The target is a DUF7718 domain-containing protein from Streptomyces.

Target sequence: MANNGGKGRKLANMGVAPKPPLYSPPTVPPADEVDYAMDLDGENKLYVRLRTYRGRIVDFAIMQRTLLYERWEEIARIDCCGGTIHRHLFSRDGEILLDHDLIRDIPHGEGSWAVVDDGYLPALDELQERWESNLRRWRDGR

Starting minibinder sequence: MRRRRRRRRVIIEVEIPFINRNNRLGSLEIRITFSPDGDDDSFDNALRFLRRIIRSSPRLVRIFAVEVTIRLV

Co-folded model of the target and the binder:
Amino acid sequence: MANNGGKGRKLANMGVAPKPPLYSPPTVPPADEVDYAMDLDGENKLYVRLRTYRGRIVDFAIMQRTLLYERWEEIARIDCCGGTIHRHLFSRDGEILLDHDLIRDIPHGEGSWAVVDDGYLPALDELQERWESNLRRWRDGR
Amino acid sequence: MRRRRRRRRVIIEVEIPFINRNNRLGSLEIRITFSPDGDDDSFDNALRFLRRIIRSSPRLVRIFAVEVTIRLV
Repeated sequence: MANNGGKGRKLANMGVAPKPPLYSPPTVPPADEVDYAMDLDGENKLYVRLRTYRGRIVDFAIMQRTLLYERWEEIARIDCCGGTIHRHLFSRDGEILLDHDLIRDIPHGEGSWAVVDDGYLPALDELQERWESNLRRWRDGR
Repeated sequence: MRRRRRRRRVIIEVEIPFINRNNRLGSLEIRITFSPDGDDDSFDNALRFLRRIIRSSPRLVRIFAVEVTIRLV
């Protein structure tokens, strides 16, 4: 227990490393905005927000929402914030049950827009396939 | 008024009522907002994304109408 020299030598390079830059969408000029909503069954919808630049999707958020009384409540989301394409699941109380569940890393340089643009349709398909399961979870309080 | 310069935005709104696979009525509601002044291809890109959104919506089994409104703001 007192001698961790071998582990210490292997871990010496695990000190402070430069933090890699995180992907951000372009800001100059500002990207265009696209919003759309698709009804799933009248009381449930996917709400989609895209940012587009030179014909490509450079940012997206896809949100599953359900109608409760007169308010739309968020159940699940897939988005690109923070340098990854990732999932969130929410409780009935709005708490984050699953946070930043990784789908794909977005590189911080060349090829970043292709990763985002290519990731949009699979993310949309995932929510279109899973929305009933997500709703059932949410209604059960889980 | 011609001497006042401000950035105009174009808003394309599309509503597509459809019948889904469960034979129930739904709608696809799309809003594209862009500035025509800053990008030579902005309108063409907006139309390309509109087409892309419609093609990515496999739940559309039967479409009865497409309603389009285009506004300057």

All structures and binding outcomes described here were computed, and none was checked by experiment.

## Step 1: R31V and I53M

The first step combined R31V, in the binder's second strand, with I53M, in its first helix. Arg31 had paired backbone to backbone with target Asp35, and Ile53 had rested against target Tyr36.

The binder bearing both edits was predicted to stick far worse than the starting design, and they were dropped. No reliable bound arrangement emerged, so there were no contacts to show which edit was responsible.

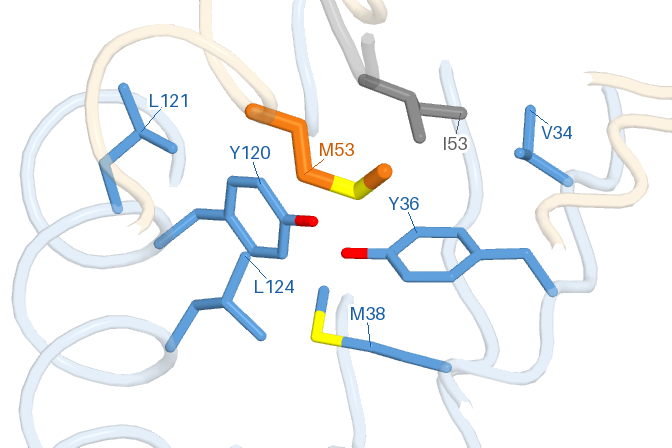
The I53M edit, with the old side chain in gray, the new one in orange, and target residues including Val34, Tyr36 and Tyr120 in blue. Dashes in these pictures mark polar contacts in a single prediction; some don't hold up in repeat predictions, and the text doesn't count them.

## Step 2: I30L

The edit I30L changed a second-strand residue that lay against target Tyr36.

The variant was predicted to lose affinity relative to the starting design and was set aside. It could not be placed on the target with confidence. Leucine is as large as isoleucine but branches farther from the backbone, so its shape may have suited this spot poorly.

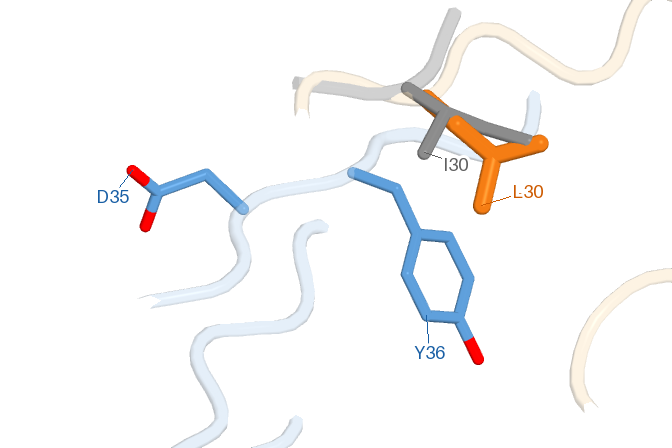
The I30L edit beside target Asp35 and Tyr36.

## Step 3: E29F and I30A

Next came E29F and I30A, neighbours in the second strand. Glu29 had made a backbone hydrogen bond to target Ala37, while Ile30 had touched target Tyr36.

The prediction flagged little change in affinity, and the starting design stayed. Phe29 kept the backbone bond, and Ala30 still reached Tyr36. Binder Phe18 and Ser35 gained contacts with target Met38 and Asp32, respectively, while binder Ser27 lost a hydrogen bond to target Asp39. Strand pairing uses main-chain atoms, which may explain how it survived such different side chains.

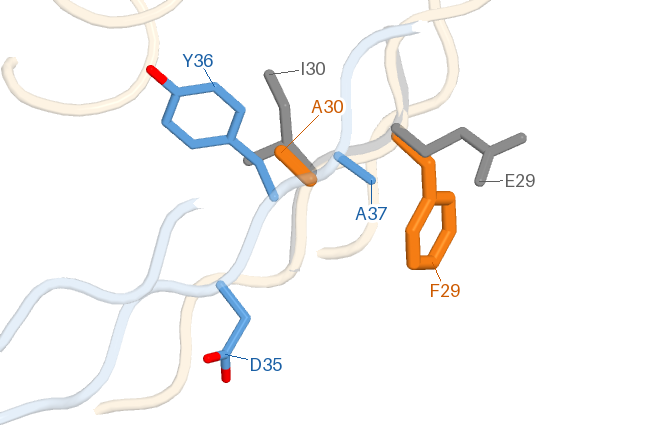
The E29F and I30A edits along target Asp35, Tyr36 and Ala37.

## Step 4: E29L and R31K

The edits E29L and R31K replaced strand residues whose backbones paired with target Ala37 and Asp35.

This variant was computed to preserve affinity and did not displace the starting design. Both pairings remained, although binder Ser27 again lost a hydrogen bond to target Asp39. These two positions probably contributed mainly through their backbones.

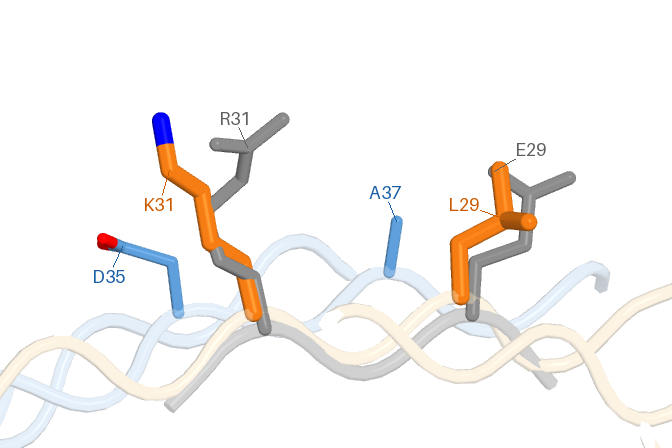
The E29L and R31K edits opposite target Ala37 and Asp35.

## Step 5: S57N

The edit S57N lay in the loop after the binder's first helix, where serine had only grazed target Met38.

Predicted affinity rose above that of the starting design, and this variant became the best design so far. Asn57 settled against Met38, as did binder Phe18 and Arg59, and Arg59 also hydrogen-bonded to the backbone of target Gln128. The longer side chain may have helped seat the loop, outweighing a lost hydrogen bond between binder Ser27 and target Asp39.

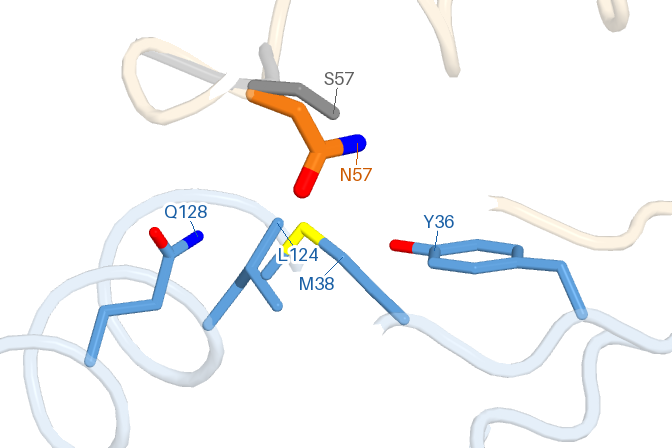
The S57N edit among target Tyr36, Met38, Leu124 and Gln128.

## Step 6: G26L and S27N

With S57N in place, G26L and S27N were made early in the second strand. Gly26 had scarcely reached target Asp39, whereas Ser27 had held it through backbone hydrogen bonds.

Once these edits were made, the binder was expected to grip far more tightly than the best design so far, and both were carried forward. Leu26 lay across target Asp39, Leu40 and Asp41, and Asn27 kept the backbone bonds. Binder Arg21 gained a salt bridge to target Glu129, and binder Asn45 met target Arg54, although binder Asn57 and Arg59 left target Met38. Leucine plausibly covered surface that glycine had left bare, but this step alone could not separate the two edits.

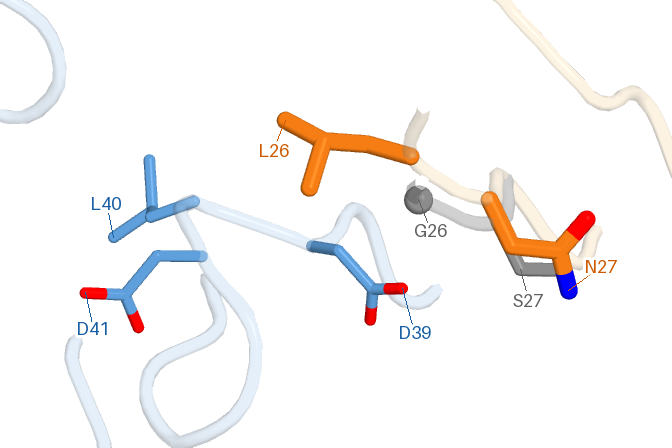
The G26L and S27N edits beside target Asp39, Leu40 and Asp41.

## Step 7: F49T and R59S

This step paired F49T in the helix with R59S in the following loop. Phe49 had covered target Val34, Leu50, Thr52, Gly55 and Ile57, and Arg59 had formed salt bridges with target Asp125 and Glu129.

The binder bearing them was predicted to stick about as well as the best design so far, and neither was kept. Thr49 only brushed Val34 and Thr52, and Ser59 had no lasting partner. Gains elsewhere, including a salt bridge from binder Arg31 to target Asp35, may have compensated, but the contacts did not fully explain the tolerance.

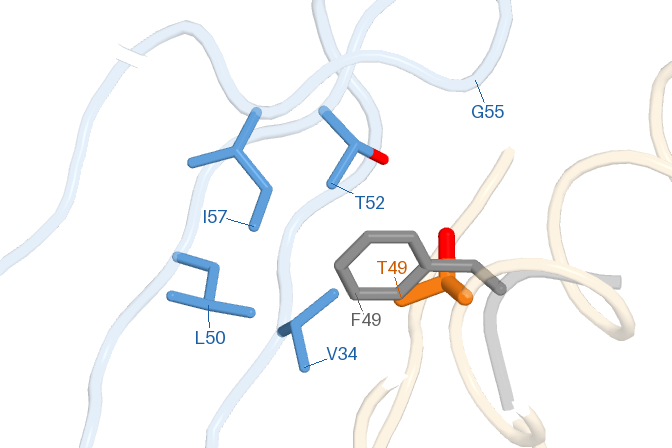
The F49T edit facing target Val34, Leu50, Thr52, Gly55 and Ile57.

## Step 8: R8D

The edit R8D reversed a charge in the binder's N-terminal loop, where Arg8 had no persistent contact with the target.

The variant was predicted to keep the affinity of the best design so far and was not adopted. Asp8 found no steady partner either, so the charge was probably too remote to matter.

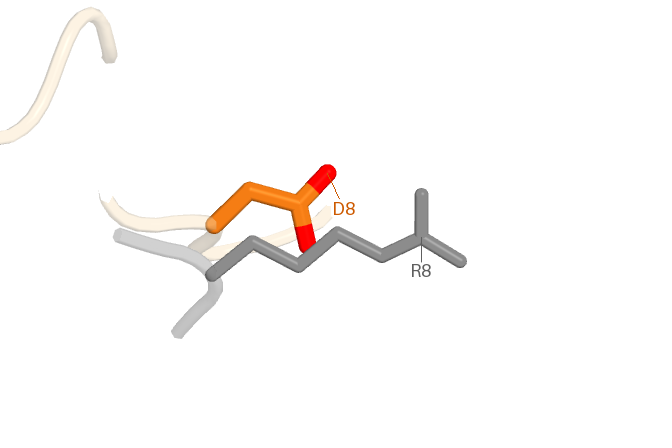
The R8D edit, with no target residue near enough to be drawn.

## Step 9: D40G

The edit D40G removed the side chain of binder Asp40, a loop residue with no stable hold on the target.

The calculation pointed to roughly unchanged affinity, leaving the best design so far in place. Gly40 also stayed clear of the target. The neighbouring binder Asp39 lost its salt bridge to target Arg54, which suggested that this bridge was dispensable.

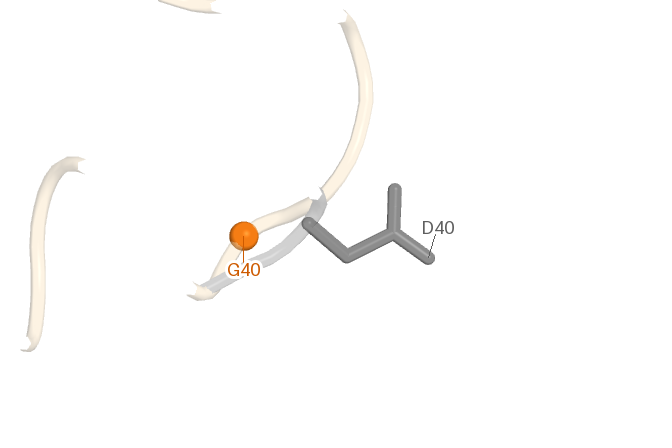
The D40G edit, with no target residue within drawing range.

## Step 10: S56N and N57A

The edits S56N and N57A sat where the helix ran into the loop. Ser56 had leaned on target Leu121, and Asn57 now had a hydrogen bond to target Gln128.

The pair was modelled as affinity-lowering relative to the best design so far and was discarded. Asn56 still touched Leu121, but Ala57 merely skimmed target Met38, and binder Leu26 and Leu28 lost target Leu40 and Tyr36, respectively. Removing the amide at position 57 was a plausible cause, in line with step 5, though S56N could have contributed.

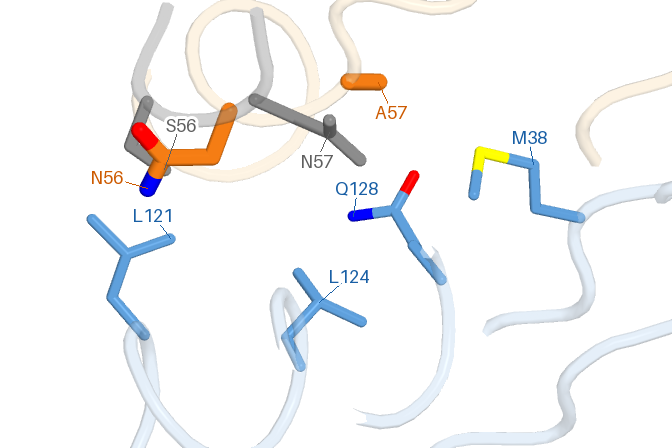
The S56N and N57A edits near target Met38, Leu121, Leu124 and Gln128.

## Step 11: L26H and L28Y

The edits L26H and L28Y put rings on the second strand. Leu26 had spanned target Asp39 to Asp41, and Leu28 had nestled against target Tyr36 and Met38.

Predicted affinity sank far below that of the best design so far, and the edits were dropped. No dependable complex was obtained. Rigid, more polar rings may have fitted poorly where leucines had been, but neither edit could be singled out.

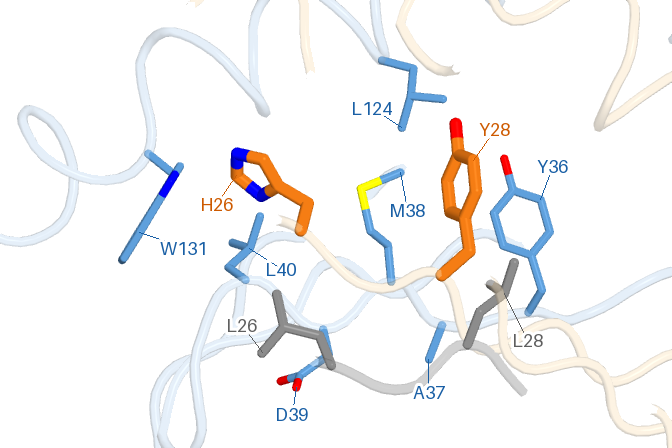
The L26H and L28Y edits with target residues including Tyr36, Met38, Asp39 and Leu40.

## Step 12: L26F and L28V

The same leucines, lying along target Tyr36 to Asp41, were next changed by L26F and L28V.

With these edits, the binder was expected to grip far more loosely than the best design so far, so both leucines stayed. Again its position on the target was uncertain. Both replacements were nonpolar, which suggested that this stretch needed a suitable shape as well as hydrophobicity.

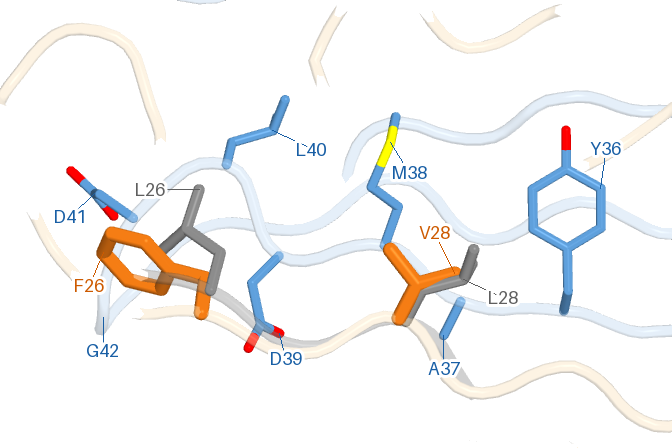
The L26F and L28V edits along target Tyr36 through Gly42.

## Step 13: F49M

The edit F49M put a flexible chain in place of the helix's ring over target Val34, Leu50, Thr52, Gly55 and Ile57.

The binder bearing it was predicted to hold on about as well as the best design so far, and Phe49 was retained. Met49 reached Thr52, Gly55 and Ile57 but not Val34 or Leu50. Together with step 7, this implied that the patch did not require an aromatic partner.

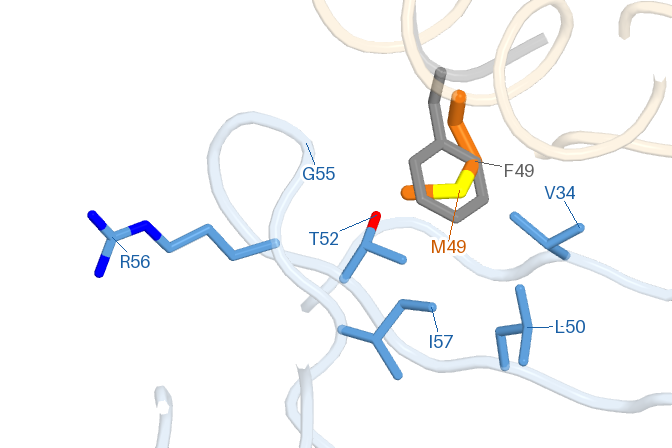
The F49M edit near target residues including Val34, Leu50, Thr52 and Ile57.

## Step 14: F18D and I53L

This step joined F18D in the first strand to I53L in the helix. Phe18 had touched target Met38, and Ile53 had touched target Tyr36.

The variant was predicted to lose a great deal of affinity against the best design so far and was rejected. It gave no trustworthy bound structure. A charge beside nonpolar Met38 could have been costly, but so could reshaping position 53, which had also changed in step 1.

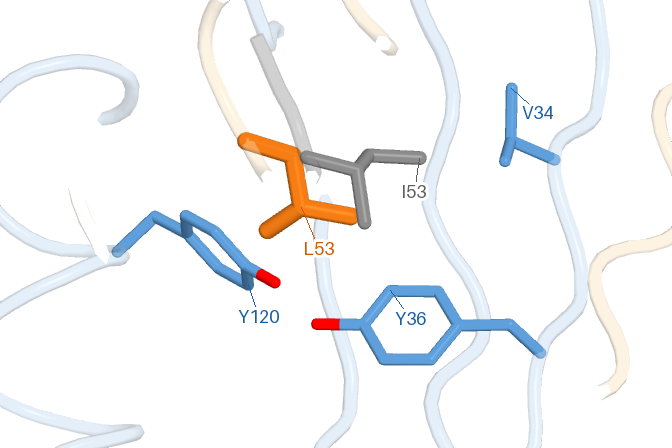
The I53L edit beside target Val34, Tyr36 and Tyr120.

## Step 15: L26A

The edit L26A trimmed the strand side chain lying over target Asp39, Leu40 and Asp41 to a methyl group.

The prediction flagged a large affinity loss relative to the best design so far, and Leu26 stayed. Ala26 made only glancing contact with target Asp39, and the binder's salt bridge to target Arg54 disappeared. This single edit supported the idea that leucine's coverage had mattered in step 6.

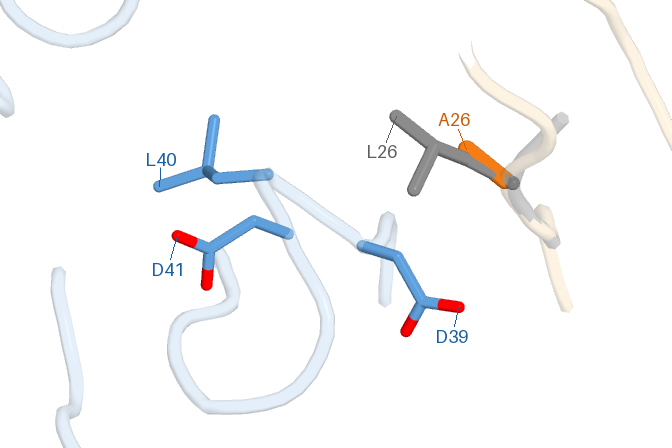
The L26A edit opposite target Asp39, Leu40 and Asp41.

## Step 16: L28V

Here L28V was tried alone, shortening the strand residue that touched target Tyr36 and Met38.

It was computed to lower affinity compared with the best design so far and was not kept. Val28 held Met38 but lost Tyr36, and binder Leu26 slipped off target Leu40. Valine was probably too short to bridge the site. The larger drop in step 12 suggested that L26F had added a cost there.

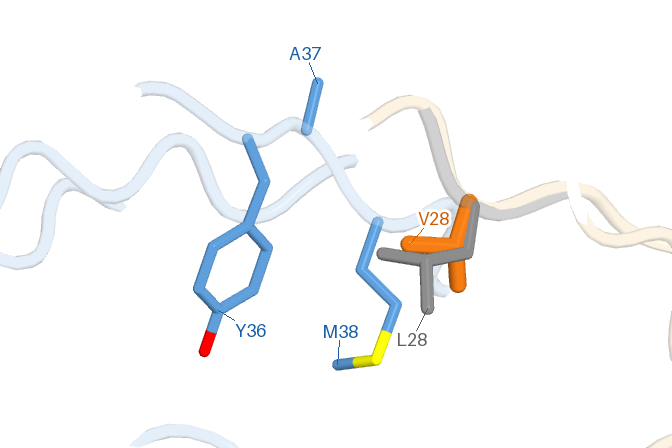
The L28V edit beside target Tyr36, Ala37 and Met38.

## Step 17: L26R

The edit L26R placed a positive charge where leucine had covered target Asp39, Leu40 and Asp41.

Modelled affinity fell below that of the best design so far, and the edit was dropped. Arg26 lay against both aspartates and hydrogen-bonded to the Leu40 backbone, but formed no salt bridge, and binder Asp39 and Asn45 lost their contacts with target Arg54. Its long chain may have replaced part of leucine's packing, which would explain a milder loss than with alanine.

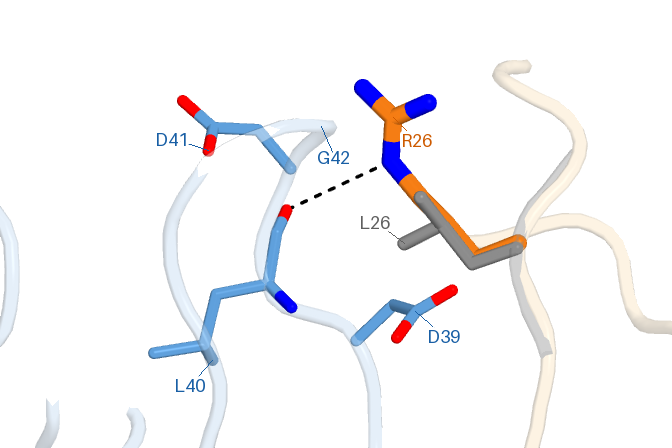
The L26R edit near target Asp39, Leu40, Asp41 and Gly42.

## Step 18: N27R

The edit N27R changed the strand residue joined to target Asp39 by backbone hydrogen bonds.

After this edit, the binder was expected to grip about as tightly as the best design so far, and Asn27 remained. Arg27 made the same bonds, as serine had earlier, so the main chain seemed to do the work here.

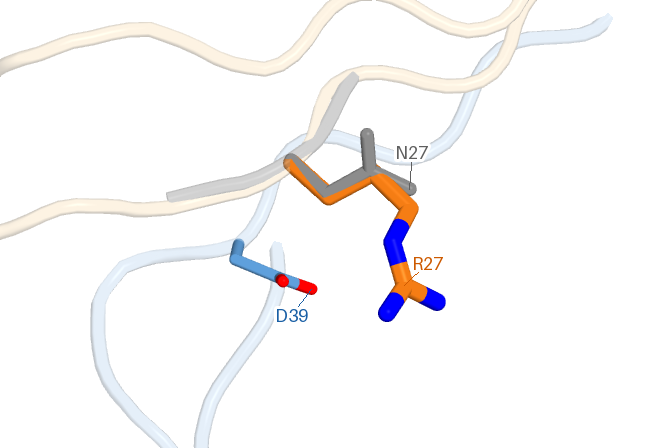
The N27R edit next to target Asp39.

## Step 19: F18I and L28V

The edits F18I and L28V shrank side chains on the first and second strands. Both Phe18 and Leu28 had contacted target Met38, and Leu28 had also reached target Tyr36.

The binder bearing them was predicted to stick far worse than the best design so far, and neither was adopted. No convincing binding arrangement was found. Since L28V alone had cost less, losing the Phe18 ring probably weakened the packing around Met38 further.

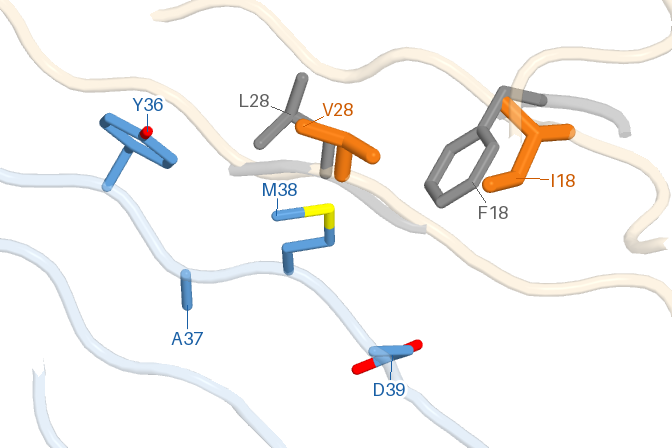
The F18I and L28V edits around target Tyr36, Ala37, Met38 and Asp39.

## What this target wants from a binder

The best design overall carried G26L, S27N and S57N, and was predicted to bind far better than the start.

Final sequence: MRRRRRRRRVIIEVEIPFINRNNRLLNLEIRITFSPDGDDDSFDNALRFLRRIIRSNPRLVRIFAVEVTIRLV

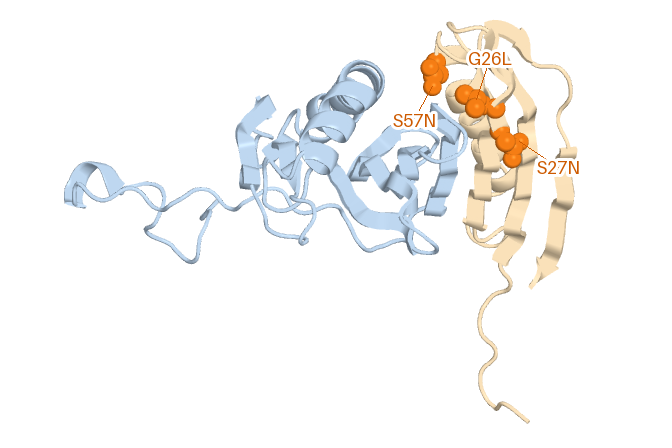
The final complex, with the target in pale blue, the binder in pale orange, and the side chains from G26L, S27N and S57N as orange spheres.

The predictions favored a binder strand paired with the target's, joining binder positions 27, 29, 31 and 33 to target Asp39, Ala37, Asp35 and Glu33. The first three positions accepted other side chains while that pairing held. The clearest side-chain preferences were for leucine at binder position 26, over target Asp39 to Asp41, and leucine at 28, across target Tyr36 and Met38. Asparagine was favored at binder position 57, near target Met38 and Gln128. The binder's nonpolar Phe18 and Ile53 also looked worth keeping, although they were changed only in paired edits.

Binder position 49 was more forgiving, as were loop positions 8, 40 and 59. The changes to avoid, by these predictions, were a tiny, charged or possibly aromatic residue at 26, a shorter one at 28, leucine at 30, and combinations that disturbed the nonpolar cover over target Tyr36 and Met38.